The target was an anti-sigma factor antagonist from the Terrabacteria group.

Target sequence: MEITVNPVGEQAAVVQLRGRLDLLVANDVKQRLVKAVNEGFRLLVIDMSEVSFVDSSGLGALIGGLKAARLAGGDLRLAQPGAQALAMLELTTLNRVLRPFPNVTEALQASL

Starting nanobody, numbered sequentially along its chain: QVQLVETGGGLVQPGGSLRLSCTASGFTVSDYLDNWVRQAPGKGLEWLSGIFNDGGTTYYVDSVKGRFTISRDNAKNTLYLQMNSLQPDDTAVYFCARLTIDESRGGQVSLYWGQGTQVTVSS

All structures and binding outcomes here were computed, not measured.

## Candidate 1

Binder Asp31, in CDR1, formed a salt bridge with target Lys67 and was mutated to Lys. Predicted binding fell far below that of the starting design, which was kept. The binder could no longer be placed reliably on the target, probably because an attraction had become a repulsion between two positive charges.

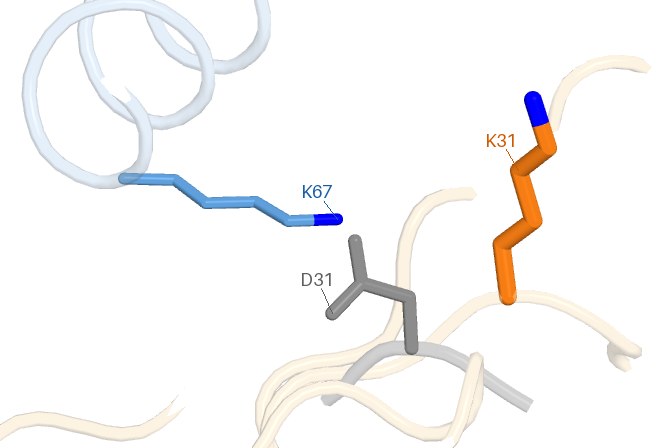
Asp31 to Lys beside target Lys67, with the old side chain in gray, the new one in orange and the target residue in blue. In every panel, a dashed line is a polar contact in that particular model; the text goes by what most predictions agree on, which may be fewer bonds.

## Candidate 2

Thr57 to Ile changed a CDR2 residue that lay against target Arg70. For this variant, predicted binding improved greatly over the start, and it became the best design so far. Ile57 also rested against Arg70. Isoleucine keeps threonine's branched shape but is larger and nonpolar, which may suit the hydrocarbon stretch of the arginine side chain.

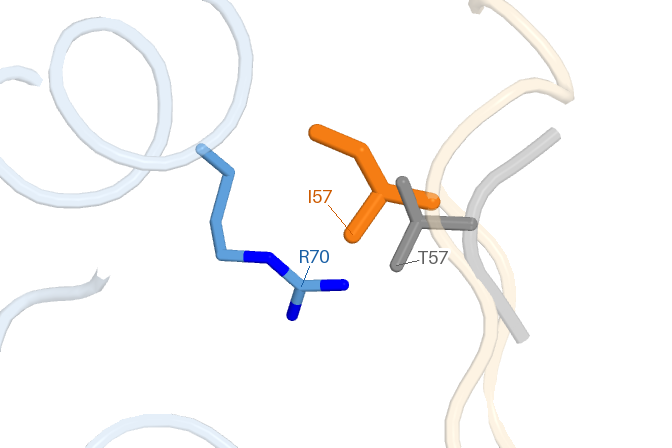
Thr57 to Ile beside target Arg70.

## Candidate 3

Ile57 to Tyr put an aromatic ring at that same contact with target Arg70. Compared with the best design so far, it produced much looser predicted binding, so Ile57 stayed. No dependable complex emerged, suggesting that the site had room for a compact branched side chain but not a long, rigid ring.

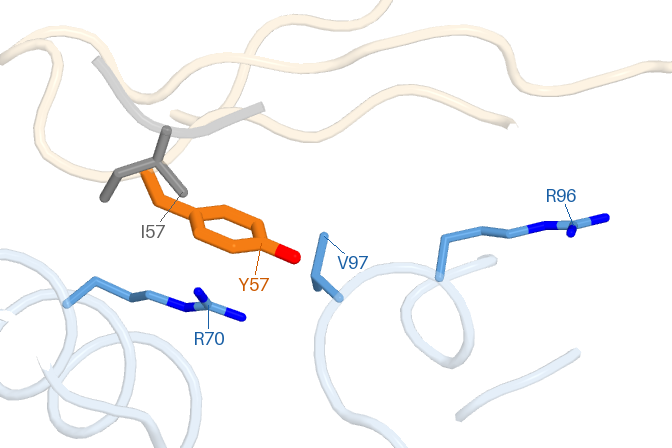
Ile57 to Tyr with target Arg70, Arg96 and Val97.

## Candidate 4

Thr58 to Phe altered the next CDR2 residue, which only grazed target Arg70. Predicted affinity improved over the best design so far, and Phe58 was carried forward with Ile57. Phe58 itself still only grazed Arg70, but binder Ile57 gained a contact with target Lys67. The benefit may have been indirect, through a shift in how the loop sat.

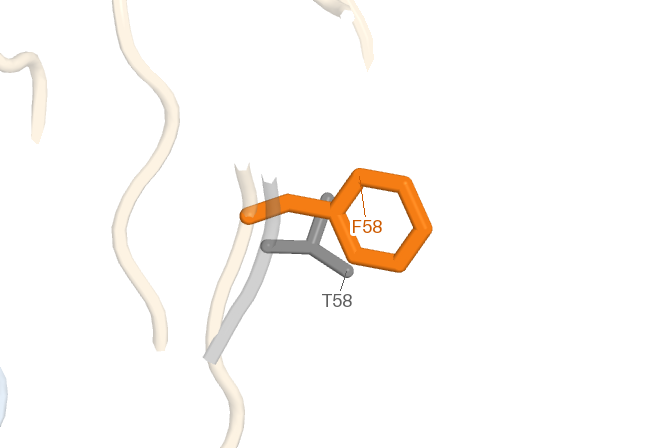
Thr58 to Phe, with no target residue close enough to draw.

## Candidate 5

Ser30 to Asp added a negative charge at a CDR1 position that had no lasting contact with the target. Modelled binding was on par with that of the best design so far, and the mutation was not kept. Asp30 made no lasting contact either, which probably explains the lack of effect.

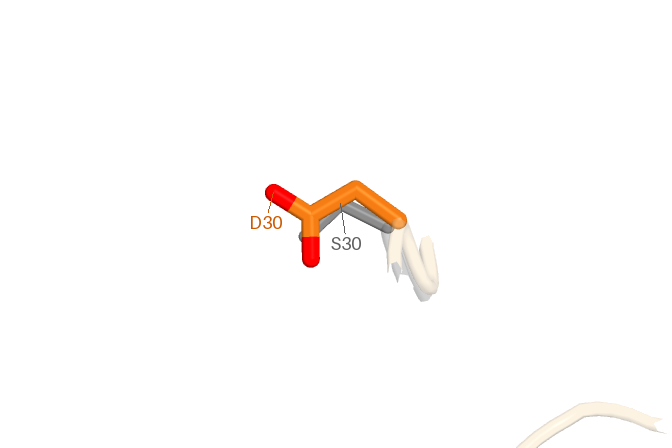
Ser30 to Asp, with no target residue close enough to draw.

## Candidate 6

Val109 to Ile enlarged a CDR3 residue that lay against target Ser56 and Leu59 and hydrogen-bonded to Ser56 through its backbone. Predicted binding was flat against the best design so far, and Val109 stayed. Ile109 kept those contacts and also reached target Thr92. An extra carbon apparently fitted without adding much.

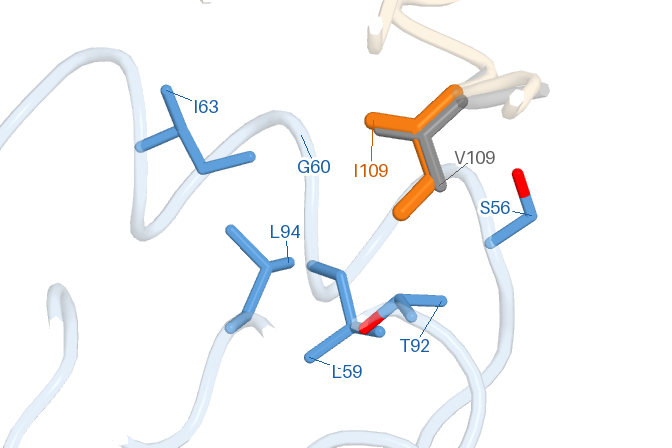
Val109 to Ile with target Ser56, Leu59 and Thr92.

## Candidate 7

Val109 to Thr swapped a methyl for a hydroxyl where the binder met target Ser56 and Leu59. For this variant, predicted binding deteriorated relative to the best design so far, and valine was retained. Thr109 hydrogen-bonded to the Ser56 backbone through both its backbone and its side chain, but the packing against Ser56 and Leu59 was gone. The added bond seemingly did not repay the lost nonpolar contact.

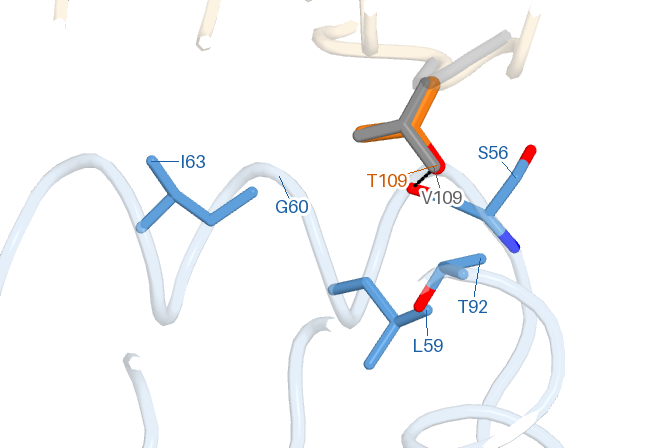
Val109 to Thr with target Ser56, Leu59 and Gly60.

## Candidate 8

Ile57 to Ser, Phe58 to Trp, Gly107 to Arg and Leu111 to Asn were made together. In CDR2, Ile57 had lain against target Lys67, Arg70 and Leu71, and Phe58 had brushed Arg70. In CDR3, Gly107 had skimmed target Ser56, Ser57 and Gly60, and Leu111 had rested on target Thr92.

The set produced far looser predicted binding than the best design so far and was dropped. The binder's position became uncertain. Lost nonpolar contact at 57 and 111, or crowding at 107, could have contributed, but no mutation was isolated.

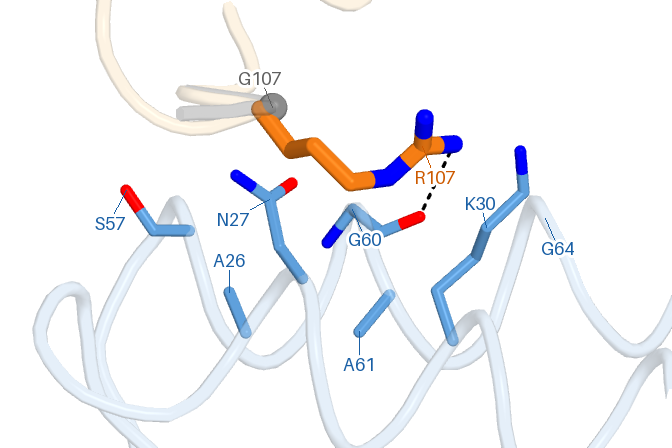
Gly107 to Arg with target Asn27, Lys30, Ser57 and Gly60.

## Candidate 9

Ile101 to Asp replaced a CDR3 side chain that sat against target Ile63. Predicted affinity diminished sharply versus the best design so far, which stood unchanged. No reliable binding geometry was found. A charge pressed against a nonpolar helix surface would lose its surrounding water with little in return, a likely cause.

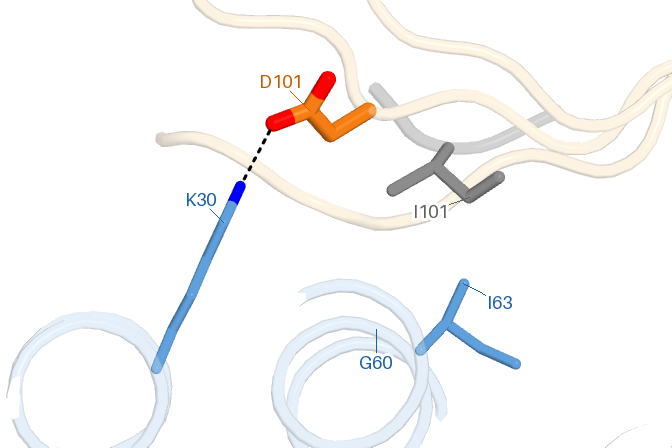
Ile101 to Asp with target Lys30, Gly60 and Ile63.

## Candidate 10

Ile101 to Gln placed a neutral polar residue at the same contact with target Ile63. Modelled binding was much weaker than that of the best design so far, and Ile101 stayed. Gln101 still touched Ile63 and added a hydrogen bond to the backbone of target Gly60. Taken with the aspartate result, this suggested that the site disfavored polar groups even without a charge.

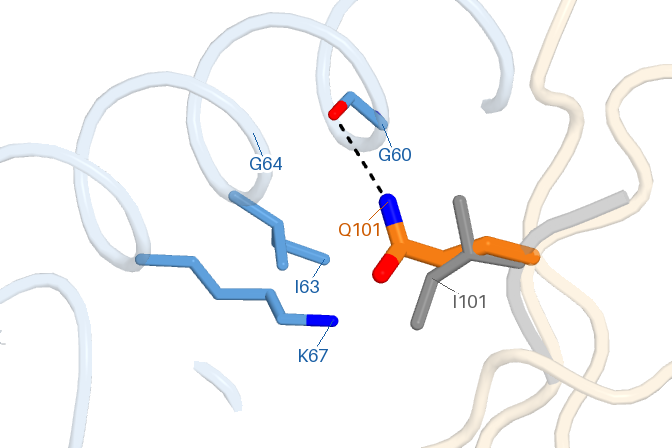
Ile101 to Gln with target Gly60, Ile63, Gly64 and Lys67.

## Candidate 11

This candidate combined Leu33 to Ile and Asn35 to Asp in CDR1, Asn53 to Pro in CDR2, and Gln108 to Asp in CDR3. Leu33 had leaned on target Val97. The others had made only glancing contacts: Asn35 with target Thr93, Asn53 with target Lys67, and Gln108 with target Ser56 and Ser57.

Predicted binding was far down against the best design so far, and none of the mutations was kept. The complex was too uncertain to read. Proline may have distorted CDR2, or the new acids may have been poorly accommodated, but the effects could not be separated.

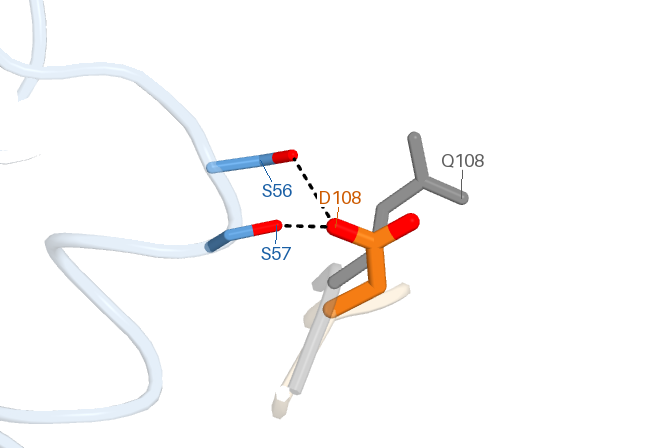
Gln108 to Asp with target Ser56 and Ser57.

## Candidate 12

Asp54 to Leu in CDR2 came with Leu99 to Ile, Glu103 to Tyr and Leu111 to Tyr in CDR3. In the best design so far, Asp54 brushed target Leu71, Leu99 met target Leu94, Glu103 formed a salt bridge with target Lys30, and Leu111 met target Thr92.

For this variant, predicted binding deteriorated severely, and the set was discarded. No trustworthy arrangement of the two chains resulted. Removing the salt bridge and reshaping the leucine contacts were both plausible causes, though neither was tested alone.

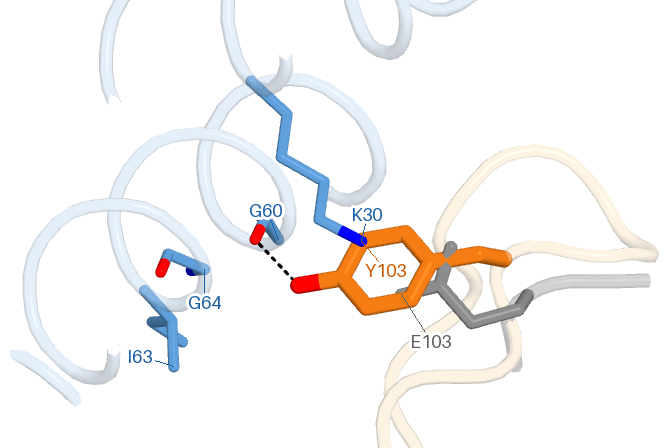
Glu103 to Tyr with target Lys30, Gly60, Ile63 and Gly64.

## Candidate 13

Val109 to Tyr brought a large ring to the binder's contact with target Ser56 and Leu59. Compared with the best design so far, it produced far looser predicted binding and was not kept. The binder had no well-defined placement, perhaps because a space that accepted valine or isoleucine was too small for tyrosine.

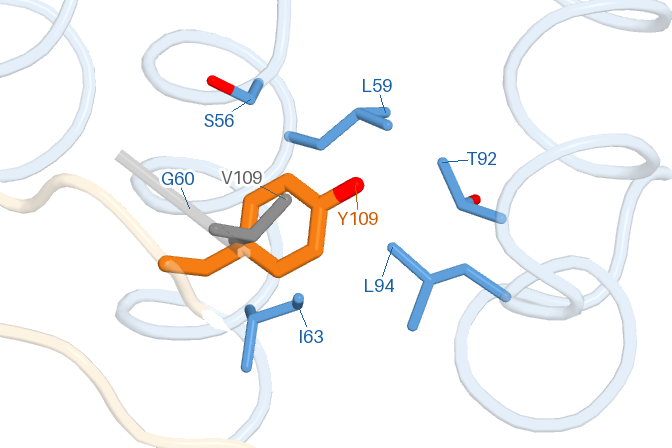
Val109 to Tyr with target Ser56, Leu59, Thr92 and Leu94.

## Candidate 14

Asn35 to Arg lengthened a CDR1 residue that had just reached target Thr93. Predicted affinity diminished greatly versus the best design so far, and the mutation was dropped.

Arg35 hydrogen-bonded to the side chain and backbone of Thr93. Elsewhere, binder Trp47 traded target Arg96 for Thr93, binder Ile57 lost target Lys67, and binder Tyr59 lost its hydrogen bond to target Arg70. The long side chain may have made its own bonds at the cost of displacing the surrounding interface.

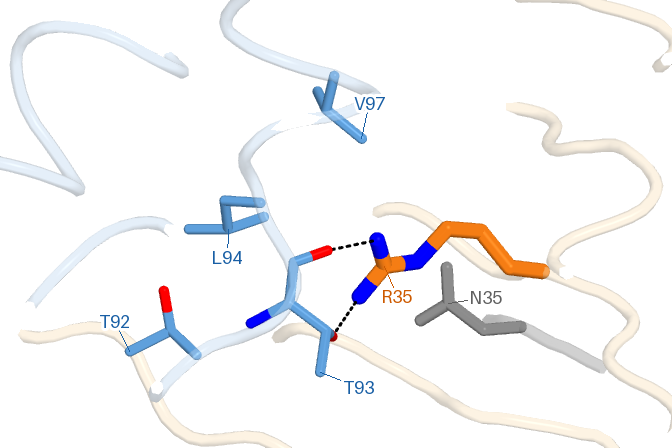
Asn35 to Arg with target Thr92, Thr93, Leu94 and Val97.

## Candidate 15

Ser30 to Asp and Asn35 to His in CDR1 were combined with Gly107 to Asn and Ser110 to Glu in CDR3. Neither serine had a lasting target contact. Asn35 had lightly touched target Thr93, and Gly107 had skimmed target Ser56, Ser57 and Gly60. Modelled binding was stronger than that of the best design so far, and all four mutations were carried forward.

His35 hydrogen-bonded to target Thr93. Asn107 hydrogen-bonded to target Asn27 and Lys30 and lay against target Gly60, while the backbone of binder Gly106 gained a bond to target Ser57. Asp30 and Glu110 made no steady contact, and Asp30 alone had earlier been neutral. His35 and Asn107 were thus the likelier contributors, perhaps by reaching polar partners without crowding, although neither was isolated.

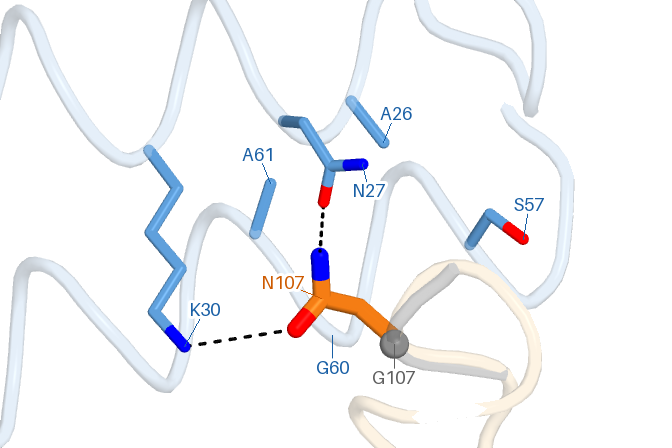
Gly107 to Asn with target Asn27, Lys30, Ser57 and Gly60.

## Candidate 16

Val109 to Tyr was made in the updated binder, where valine still lay against target Ser56 and Leu59 and kept its backbone bond to Ser56. Predicted binding was steeply down against the best design so far, so Val109 remained.

Tyr109 touched target Ser56, Leu59, Thr92 and Leu94 but lacked the backbone bond. Binder Trp47, Asn53 and Leu99 gained contacts with target Thr93, Lys67 and Ile63, respectively. However, binder His35 lost its bond to Thr93, and binder Tyr59 lost both its bond and its packing with target Arg70. The ring probably fitted only by shifting the binder.

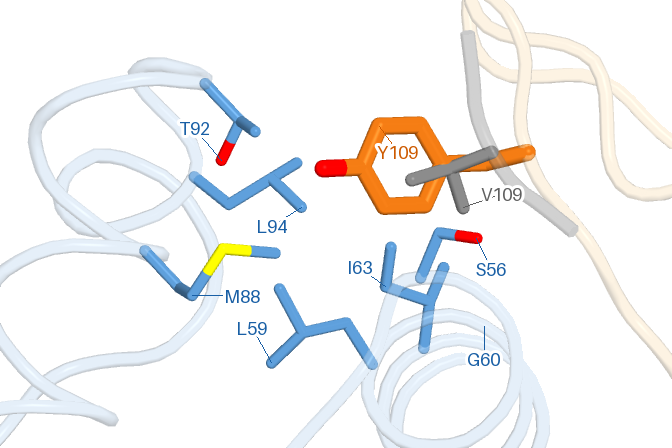
Val109 to Tyr with target Ser56, Leu59, Met88, Thr92 and Leu94.

## Candidate 17

Phe52 to Tyr added a hydroxyl to a CDR2 ring nestled against target Ile63, Leu66 and Lys67. For this variant, predicted binding deteriorated greatly relative to the best design so far, and Phe52 was retained.

Of those partners, Tyr52 kept only Lys67. Binder Ile57 lost target Arg70 and Leu71, and binder His35 lost its bond to target Thr93. New contacts from binder Trp47, Asn53 and the Phe58 backbone to target Thr93, Lys67 and Arg70, respectively, did not compensate. The hydroxyl probably could not be buried in the nonpolar patch and forced the ring away.

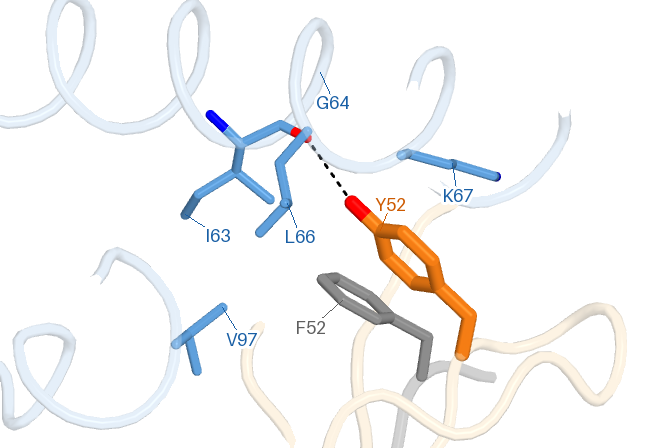
Phe52 to Tyr with target Ile63, Leu66, Lys67 and Val97.

## The final design

Candidate 15 was the best overall, with a confidently modelled interface and far stronger predicted binding than the start. It carried Ser30 to Asp, Asn35 to His, Thr57 to Ile, Thr58 to Phe, Gly107 to Asn and Ser110 to Glu.

Final sequence: QVQLVETGGGLVQPGGSLRLSCTASGFTVDDYLDHWVRQAPGKGLEWLSGIFNDGGIFYYVDSVKGRFTISRDNAKNTLYLQMNSLQPDDTAVYFCARLTIDESRGNQVELYWGQGTQVTVSS

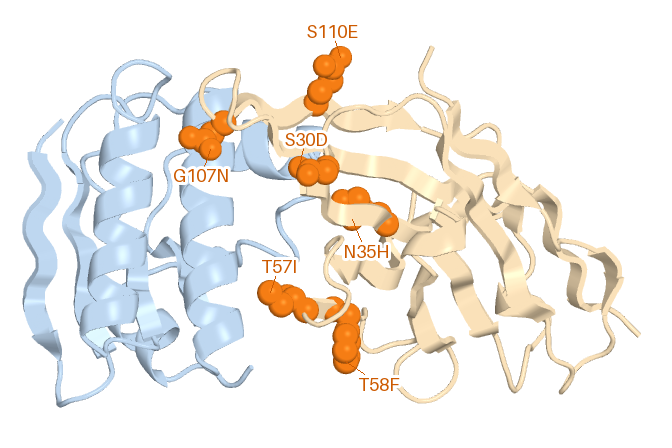
The final complex, with the target in pale blue, the binder in pale orange and side chains that differ from the start as orange spheres.

## What the target wants from a binder

The predictions favored a closely fitted nonpolar core: binder Phe52 on target Ile63 and Leu66, binder Ile101 on target Ile63, and valine or isoleucine at binder position 109 against target Ser56 and Leu59. Isoleucine at binder position 57, along target Lys67, Arg70 and Leu71, gave the clearest gain, and neighboring Phe58 helped, probably indirectly. Binder Leu33, Trp47, Tyr59, Leu99, Leu111 and Trp113 covered the target stretch from Thr92 to Val97, though none was mutated alone.

Around that core, the favored design paired binder Asp31 with target Lys67 and binder Glu103 with target Lys30, with only the former tested separately. Medium-sized polar residues were favored as part of a combination: binder His35 facing target Thr93, and binder Asn107 facing target Asn27 and Lys30.

On the binder, the predictions disfavored a positive charge at 31, arginine at 35, polar residues at 101 and 109, and tyrosine at 52, 57 or 109. New hydrogen bonds did not improve predicted binding where they came at the expense of the existing nonpolar fit.